# Reading the interface between a minibinder and a cyanovirin-N domain

The starting design is a 63-residue minibinder that lays two helices across the strands of a cyanovirin-N domain-containing protein from Agaricomycetes.

Target sequence: MYTTQILSALFIIIPLFTTPGVHASGDFSATCSGYFVRDNHFLQANCGDGVGGFRDSTLDLNNCIGRSGNNLVCARNGGYAGSCSGCGIRTGAFMTCGCSGVALIADLDDCVANLGGNLACAV

Starting binder: MMSPAQRQERYRQLLRLVIKEKVAPFKAEGSMKNAGERLMEIFAEAERIVSEQMAREAAEEAA

This is the structural model for those sequences.
Amino acid sequence: MYTTQILSALFIIIPLFTTPGVHASGDFSATCSGYFVRDNHFLQANCGDGVGGFRDSTLDLNNCIGRSGNNLVCARNGGYAGSCSGCGIRTGAFMTCGCSGVALIADLDDCVANLGGNLACAV
Amino acid sequence: MMSPAQRQERYRQLLRLVIKEKVAPFKAEGSMKNAGERLMEIFAEAERIVSEQMAREAAEEAA
Repeated sequence: MYTTQILSALFIIIPLFTTPGVHASGDFSATCSGYFVRDNHFLQANCGDGVGGFRDSTLDLNNCIGRSGNNLVCARNGGYAGSCSGCGIRTGAFMTCGCSGVALIADLDDCVANLGGNLACAV
Repeated sequence: MMSPAQRQERYRQLLRLVIKEKVAPFKAEGSMKNAGERLMEIFAEAERIVSEQMAREAAEEAA
């Protein structure tokens, strides 16, 4: 098949030029302001677009966060709000929720990115 | 000397770091009595720690 596998130098070069920023980390709060959670699972923020402008953006956090036992975790279509209520941002980008009698916390900067002024899941 | 924007970013990063460190034992314990109140105390303590650190750094830069 590809007997040129001995020329692994091509593969080595390619891995060195990664594109980690696509889904690597969230960190939305670095470039967004006025952010809050409404209706238990909608994150709303005013976000910089990278070229000097700002946009209002809303993201359904159920698309980004799930519950695994007593942990809120970044998970695509995780649906955490099905078993959690009273969710809101308290300090920084940390969200707290009441989930079946337990207080749980998520660092939204782990799970949410600002992509050109649009909030998006970083999962 | 940091610009206002650089200072705001440093505050954000320090606050995130301090909070993550303080909540790690809380998350490991799971369901705890007065868990919501303890989280709010952690947040208040973290904000105080970071604000004092930023003020100290600003004073040292001005000296």

From the binder's first helix, R12 forms salt bridges with target D27 and D109, while R16 and K20 pair with target D107 and D110. Binder L15 rests against target T91, and binder I19 against both T91 and F94. From the second helix, A35, L39, M40, F43 and E47 cover a target surface that includes R90, T91, A103 and I105.

All structures here are computed, and each reported gain or loss is a model's assessment of the interface rather than a measurement. Each step makes substitutions in the baseline, the best design so far.

## The middle of the first helix

What happens when Q13N shortens a binder side chain beside the interface? The calculation disfavors it. Neither glutamine nor asparagine keeps a steady contact with the target, so the contacts do not explain this. Asparagine's lower tendency to form helices may contribute.

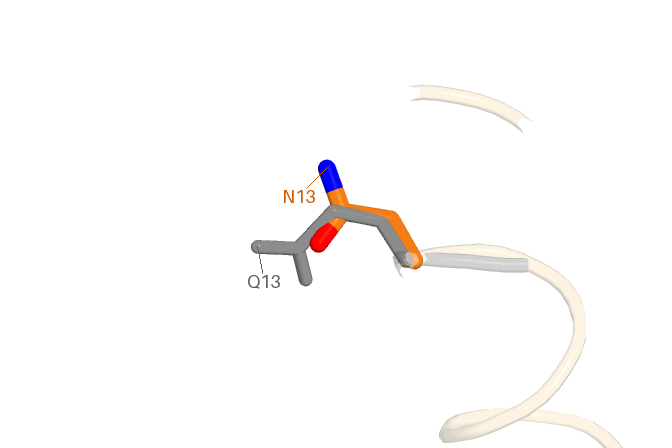
Q13N is shown with the old side chain in gray and the new in orange, with no target residue (blue in the close-ups) near enough to draw. The close-ups each come from a single predicted structure, whose polar contacts are dashed; the text follows the consensus of the predictions, so the two can differ.

How does the binder fare with R16S? This step is strongly disfavored. Arginine lies against target F94, D107 and D109 and forms salt bridges with D107 and D110, whereas the serine variant cannot be placed reliably on the target. Serine probably lacks both the reach and the charge for this acidic patch.

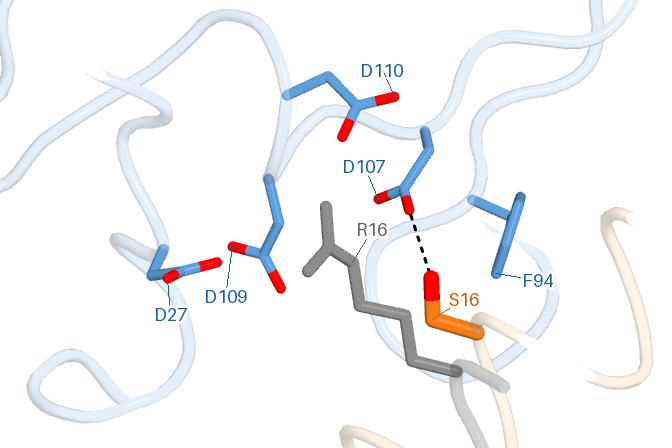
R16S is shown with target D27, F94, D107, D109 and D110.

What about tyrosine there, as part of E9K/R16Y/F26W? The calculation strongly disfavors the combination, and its binding geometry is uncertain. E9K removes a negative charge near target D27, and F26W enlarges a ring that only grazes target A103. Losing the salt bridges of binder R16 is a plausible cause, though this step cannot separate the substitutions.

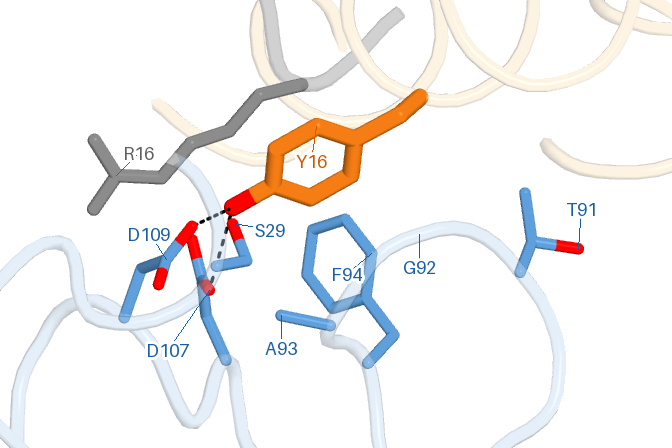
R16Y is shown with nearby target residues, including F94, D107 and D109.

## Around target T91 and F94

What does adding a hydroxyl through F43Y do? It is disfavored. Binder F43 nestles among target R90, T91, F94, T96 and I105. Tyrosine stays against R90 and T91 and hydrogen bonds to T96, but loses F94 and I105. The new polar contact apparently does not repay the lost hydrophobic packing.

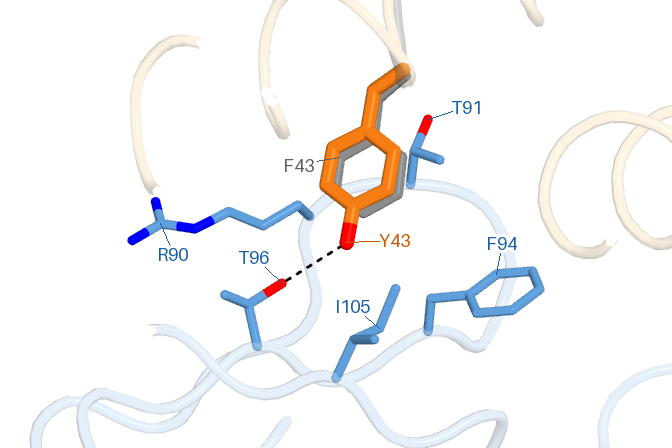
F43Y is shown with target R90, T91, F94, T96 and I105.

How is I19H received on the same surface? The calculation disfavors it by a wide margin. Binder I19 covers target T91 and F94, and with histidine the model finds no dependable placement. A flat, polar ring is probably a poor substitute for a branched hydrocarbon here.

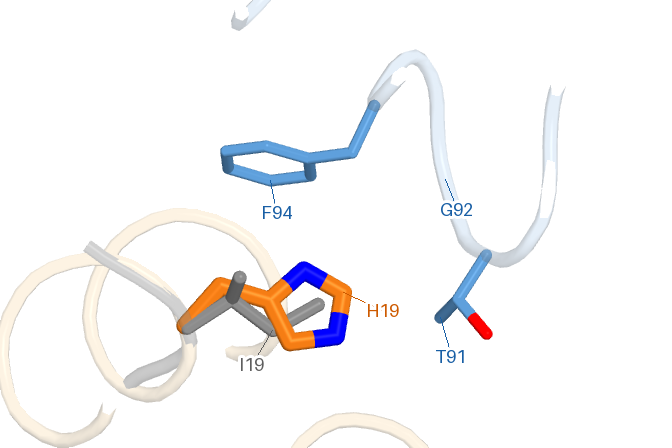
I19H is overlaid on the baseline pose with target T91, G92 and F94.

What follows when R12K/R16E/K20L changes the neighboring basic residues together? The variant is strongly disfavored, with no trustworthy bound arrangement. The original binder residues all form salt bridges with target aspartates. Lysine keeps the charge at 12, but glutamate reverses it at 16 and leucine removes it at 20, which likely spoils the electrostatic match.

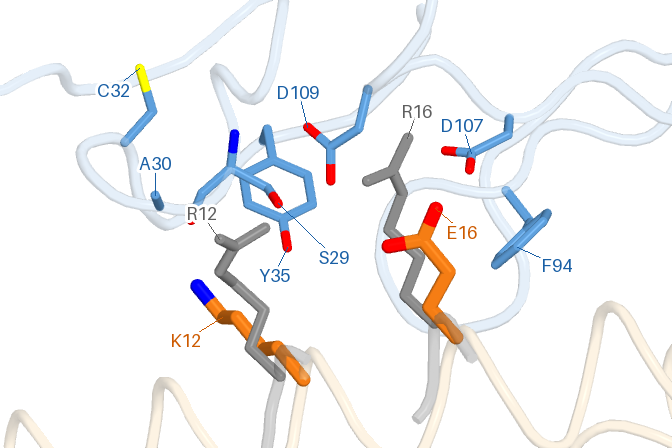
R16E and R12K are overlaid on the baseline pose near target S29, A30, F94, D107 and D109.

What comes of trimming a leucine with L15A? The calculation weighs heavily against it. Binder L15 leans on target T91, while alanine makes no lasting target contact. A modest-looking contact can thus matter, perhaps because leucine also shields the adjacent hydrophobic patch from water.

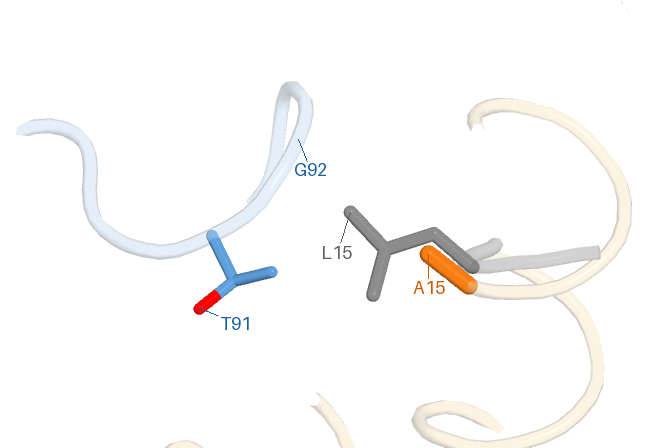
L15A is shown with target T91 and G92.

## The binder's arginines and the target's aspartates

How does the polar combination Q13D/R16Q/E47D compare with the baseline? It is strongly disfavored, and its position on the target is unresolved. Glutamine cannot make the salt bridges of binder R16, and aspartate may be too short to reach target T91 as binder E47 does. Q13D also adds negative charge to a helix facing acidic residues. Any of these could contribute.

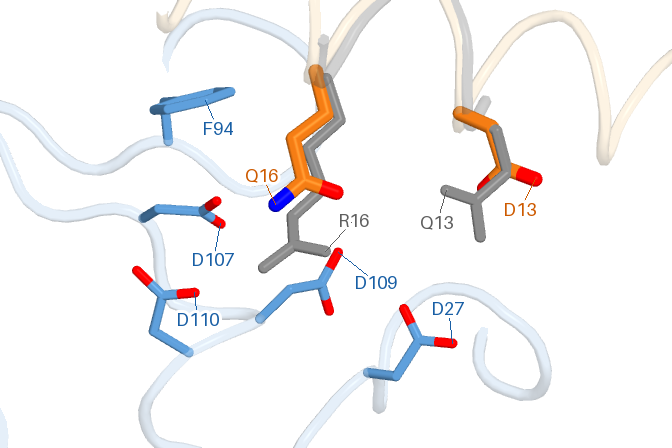
R16Q and Q13D are overlaid on the baseline pose with target D27, F94, D107, D109 and D110.

And what of R12Q/K27E/E47Q? This too is strongly disfavored, and the binder shifts on the target. Binder Q12 only brushes target G92, giving up arginine's salt bridges to D27 and D109, and binder Q47 loses the hydrogen bond to target T91. Binder E27 sits more closely against target I105 than lysine does, which seems too little to compensate.

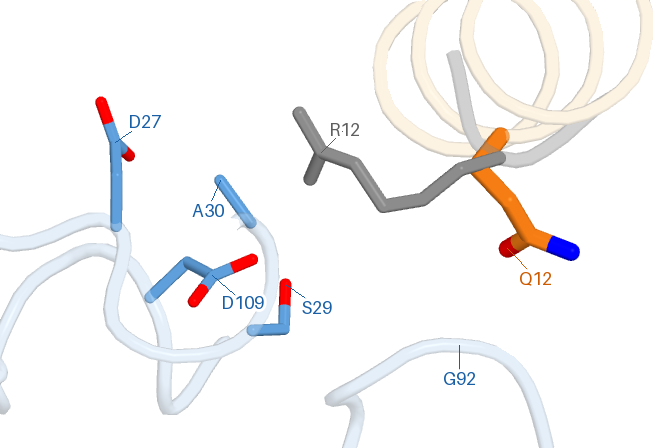
R12Q is shown with target D27, S29, A30, G92 and D109.

What happens with a hydrophobic side chain in R16L? The calculation strongly disfavors it and yields no reliable complex. Leucine could in principle lie against target F94, but it offers nothing to D107 or D110. This suggests that binder position 16 needs more than nonpolar bulk.

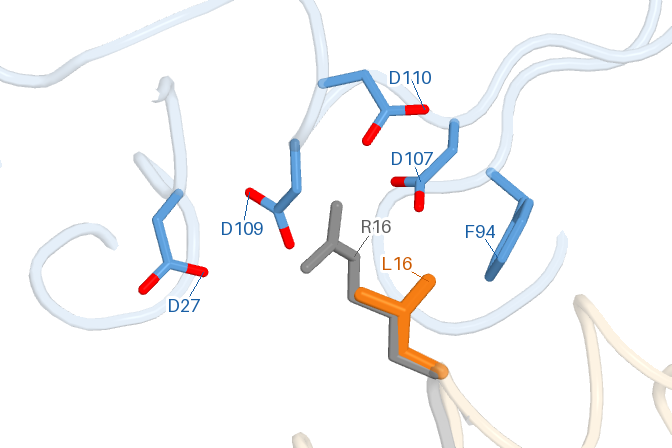
R16L is overlaid on the baseline pose with target residues including F94, D107 and D110.

Where does R16Q/A35E/F43M, which alters both helices, leave the design? It is heavily disfavored, and no placement is convincing. The binder loses the charge facing target D107 and D110, gains an acid beside target A103, and swaps an aromatic ring for a flexible chain. Their separate costs are unknown.

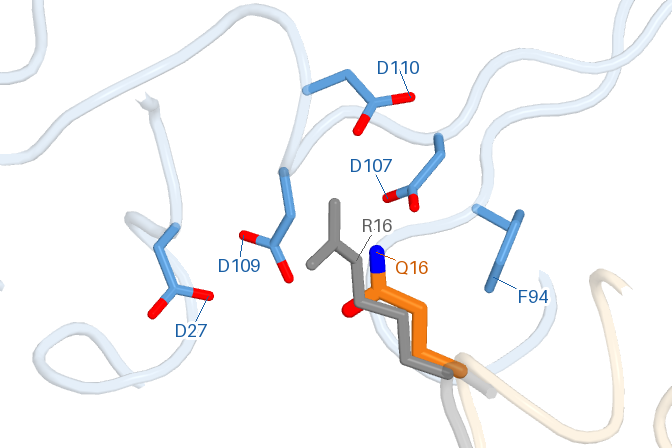
R16Q is overlaid on the baseline pose with target residues including D107, D109 and D110.

Can arginine serve from binder position 20 instead, in R12W/R16L/K20R? The calculation strongly disfavors this arrangement and cannot settle on how it binds. Position 20 stays positive, but that apparently does not make up for uncharged side chains at 12 and 16, where the baseline pairs with target aspartates.

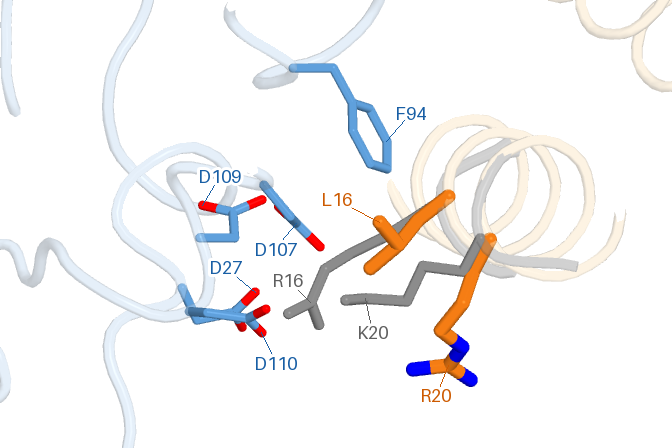
R16L and K20R are overlaid on the baseline pose with target D27, F94, D107, D109 and D110.

What does R16E do alone? It is strongly disfavored, again without a dependable structure. Glutamate would be expected to repel target D107 and D110. Since serine and leucine also fare badly here, the simplest shared explanation is the loss of arginine's long, positive side chain.

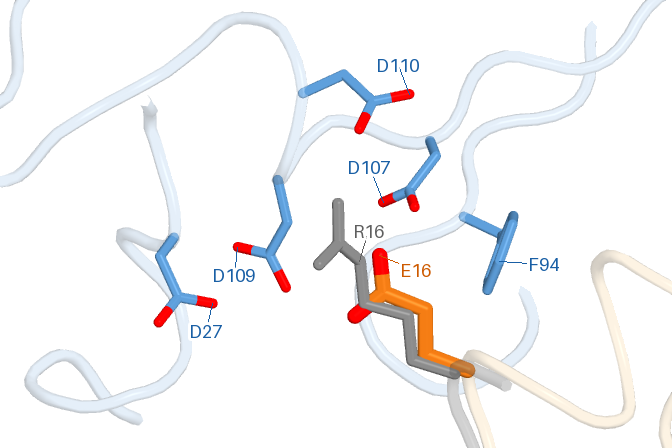
R16E is overlaid on the baseline pose with target residues including D27, D107 and D110.

How does histidine perform in R12H? The calculation disfavors it sharply. Binder H12 hydrogen bonds to target S29 and D109 and touches G92, but the salt bridges to D27 and D109 disappear. Binder F43 also loses contact with target F94. Hydrogen bonds from a shorter side chain seem insufficient to replace charge pairing.

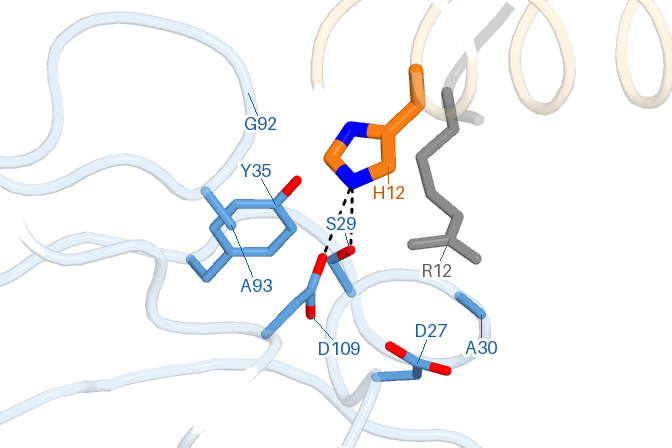
R12H is shown with target residues including D27, S29, G92 and D109.

## The binder loop and the strand at target A103

What results from lengthening a small side chain with A35R? The calculation favors it, and it becomes the baseline. Binder A35 touches only target A103, whereas arginine also reaches V102 and hydrogen bonds to the A103 backbone. These additions plausibly outweigh the packing lost between binder K20 and target D107.

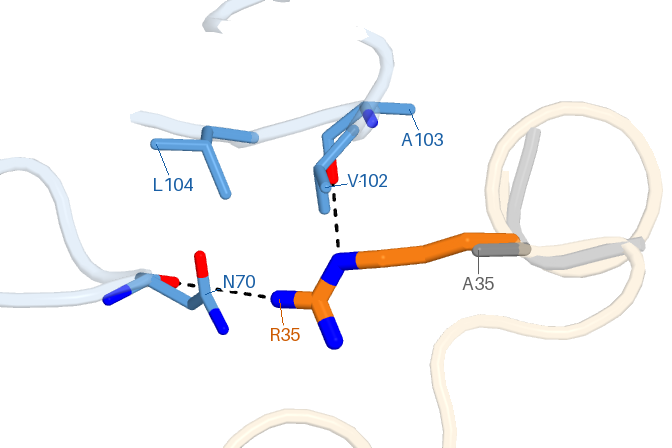
A35R is shown with target N70, V102, A103 and L104.

How does P25E/M32L/R35S compare with this new baseline? It is favored, and all three substitutions are carried forward. Binder S35 gives up target V102 but keeps the hydrogen bond to the A103 backbone, so that bond does not require arginine. Binder L32 rests against target N70 and V102, as methionine does, and neither residue at binder position 25 has a steady target contact. Binder K27 also gains a hydrogen bond to target N71. No single substitution can be given the credit.

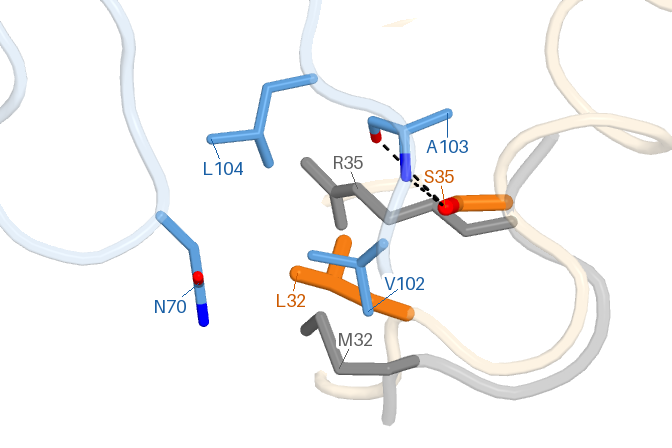
R35S and M32L are shown with target N70, V102, A103 and L104.

What does L32T do in the binder's loop? The calculation is roughly indifferent, so the baseline keeps leucine. Threonine stays against target V102 but no longer reaches N70, suggesting that the N70 contact adds little.

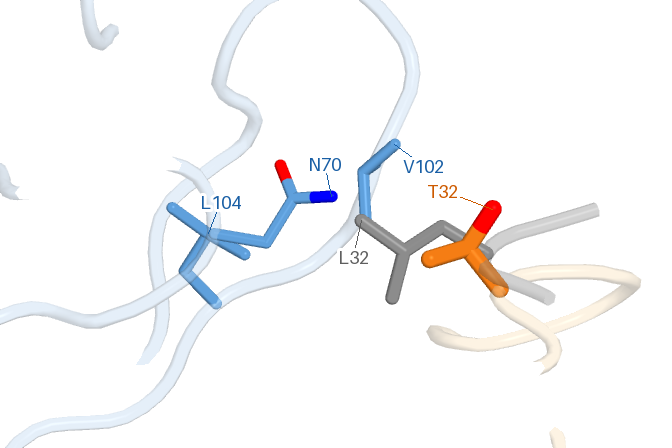
L32T is shown with target N70, V102 and L104.

## Across the faces of both helices

What is the effect of E9M/S35K/F43L? It is strongly disfavored. E9M removes the like charge near target D27, but binder K35 only skims target A103, without the backbone hydrogen bond. Binder L43 retains target R90, T91 and I105 while losing F94 and T96, although binder L39 now reaches T96. The hydrogen bonds from binder R12 to target S29 and from binder E47 to target T91 also vanish, so the cost may be spread across the interface.

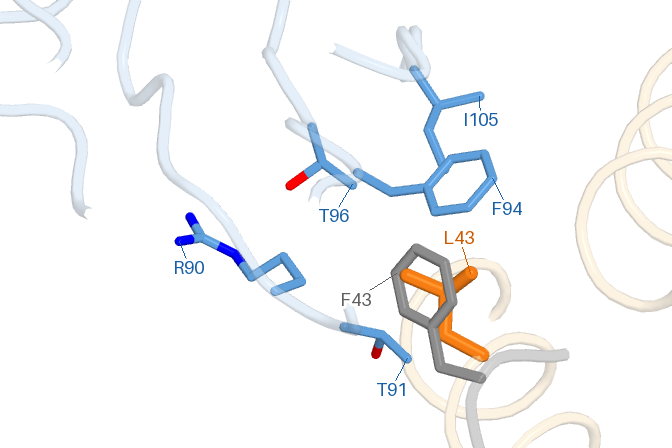
F43L is shown with target R90, T91, F94, T96 and I105.

Can tyrosine stand in for lysine in K20Y? The calculation strongly disfavors the exchange. Binder Y20 still lies against target F94 and D107, but hydrogen bonds replace the salt bridges to D107 and D110. Binder R12 loses its hydrogen bond to target S29, and binder R16 its packing against target D109. As at position 12, the charge itself appears to matter.

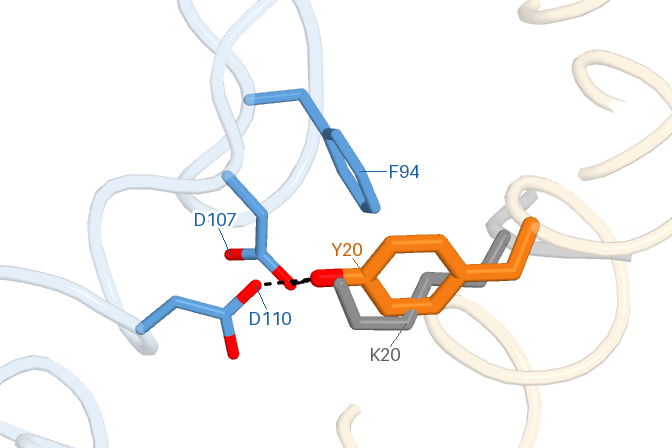
K20Y is shown with target F94, D107 and D110.

## What this target wants from a binder

The best design overall carries P25E/M32L/A35S relative to the start. The calculation strongly favors it over the starting design and predicts its interface with confidence.

Final binder: MMSPAQRQERYRQLLRLVIKEKVAEFKAEGSLKNSGERLMEIFAEAERIVSEQMAREAAEEAA

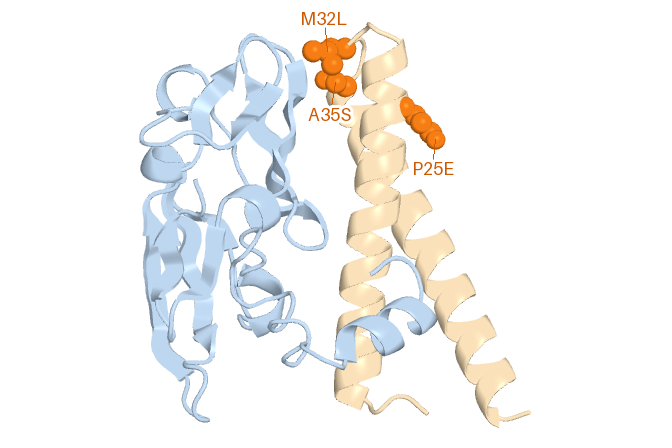
The final complex is shown with the target in pale blue, the binder in pale orange and the side chains that differ from the start as orange spheres.

The predictions favor long, positive side chains along the binder's first helix, with R12, R16 and K20 facing target D27, D107, D109 and D110. Every single substitution tried at these positions is strongly disfavored, even when it supplies hydrogen bonds, so neutral or acidic replacements are best avoided.

Beside those charges, the predictions favor hydrophobic cover for target T91, F94 and I105, supplied by binder L15, I19 and F43. Shrinking L15 or adding polarity at 19 or 43 weakens predicted binding. Binder L39 and E47 also contact this surface, but neither is tested alone. Even binder Q13, with no steady target contact, is preferred to asparagine.

At binder position 35, both favored variants have a side chain that hydrogen bonds to the backbone of target A103, either arginine or serine. Binder position 32 is tolerant, with leucine and threonine serving about equally against target V102. The predicted gains come from this region in and around the loop, with the charged and hydrophobic side chains of the main interface kept in place.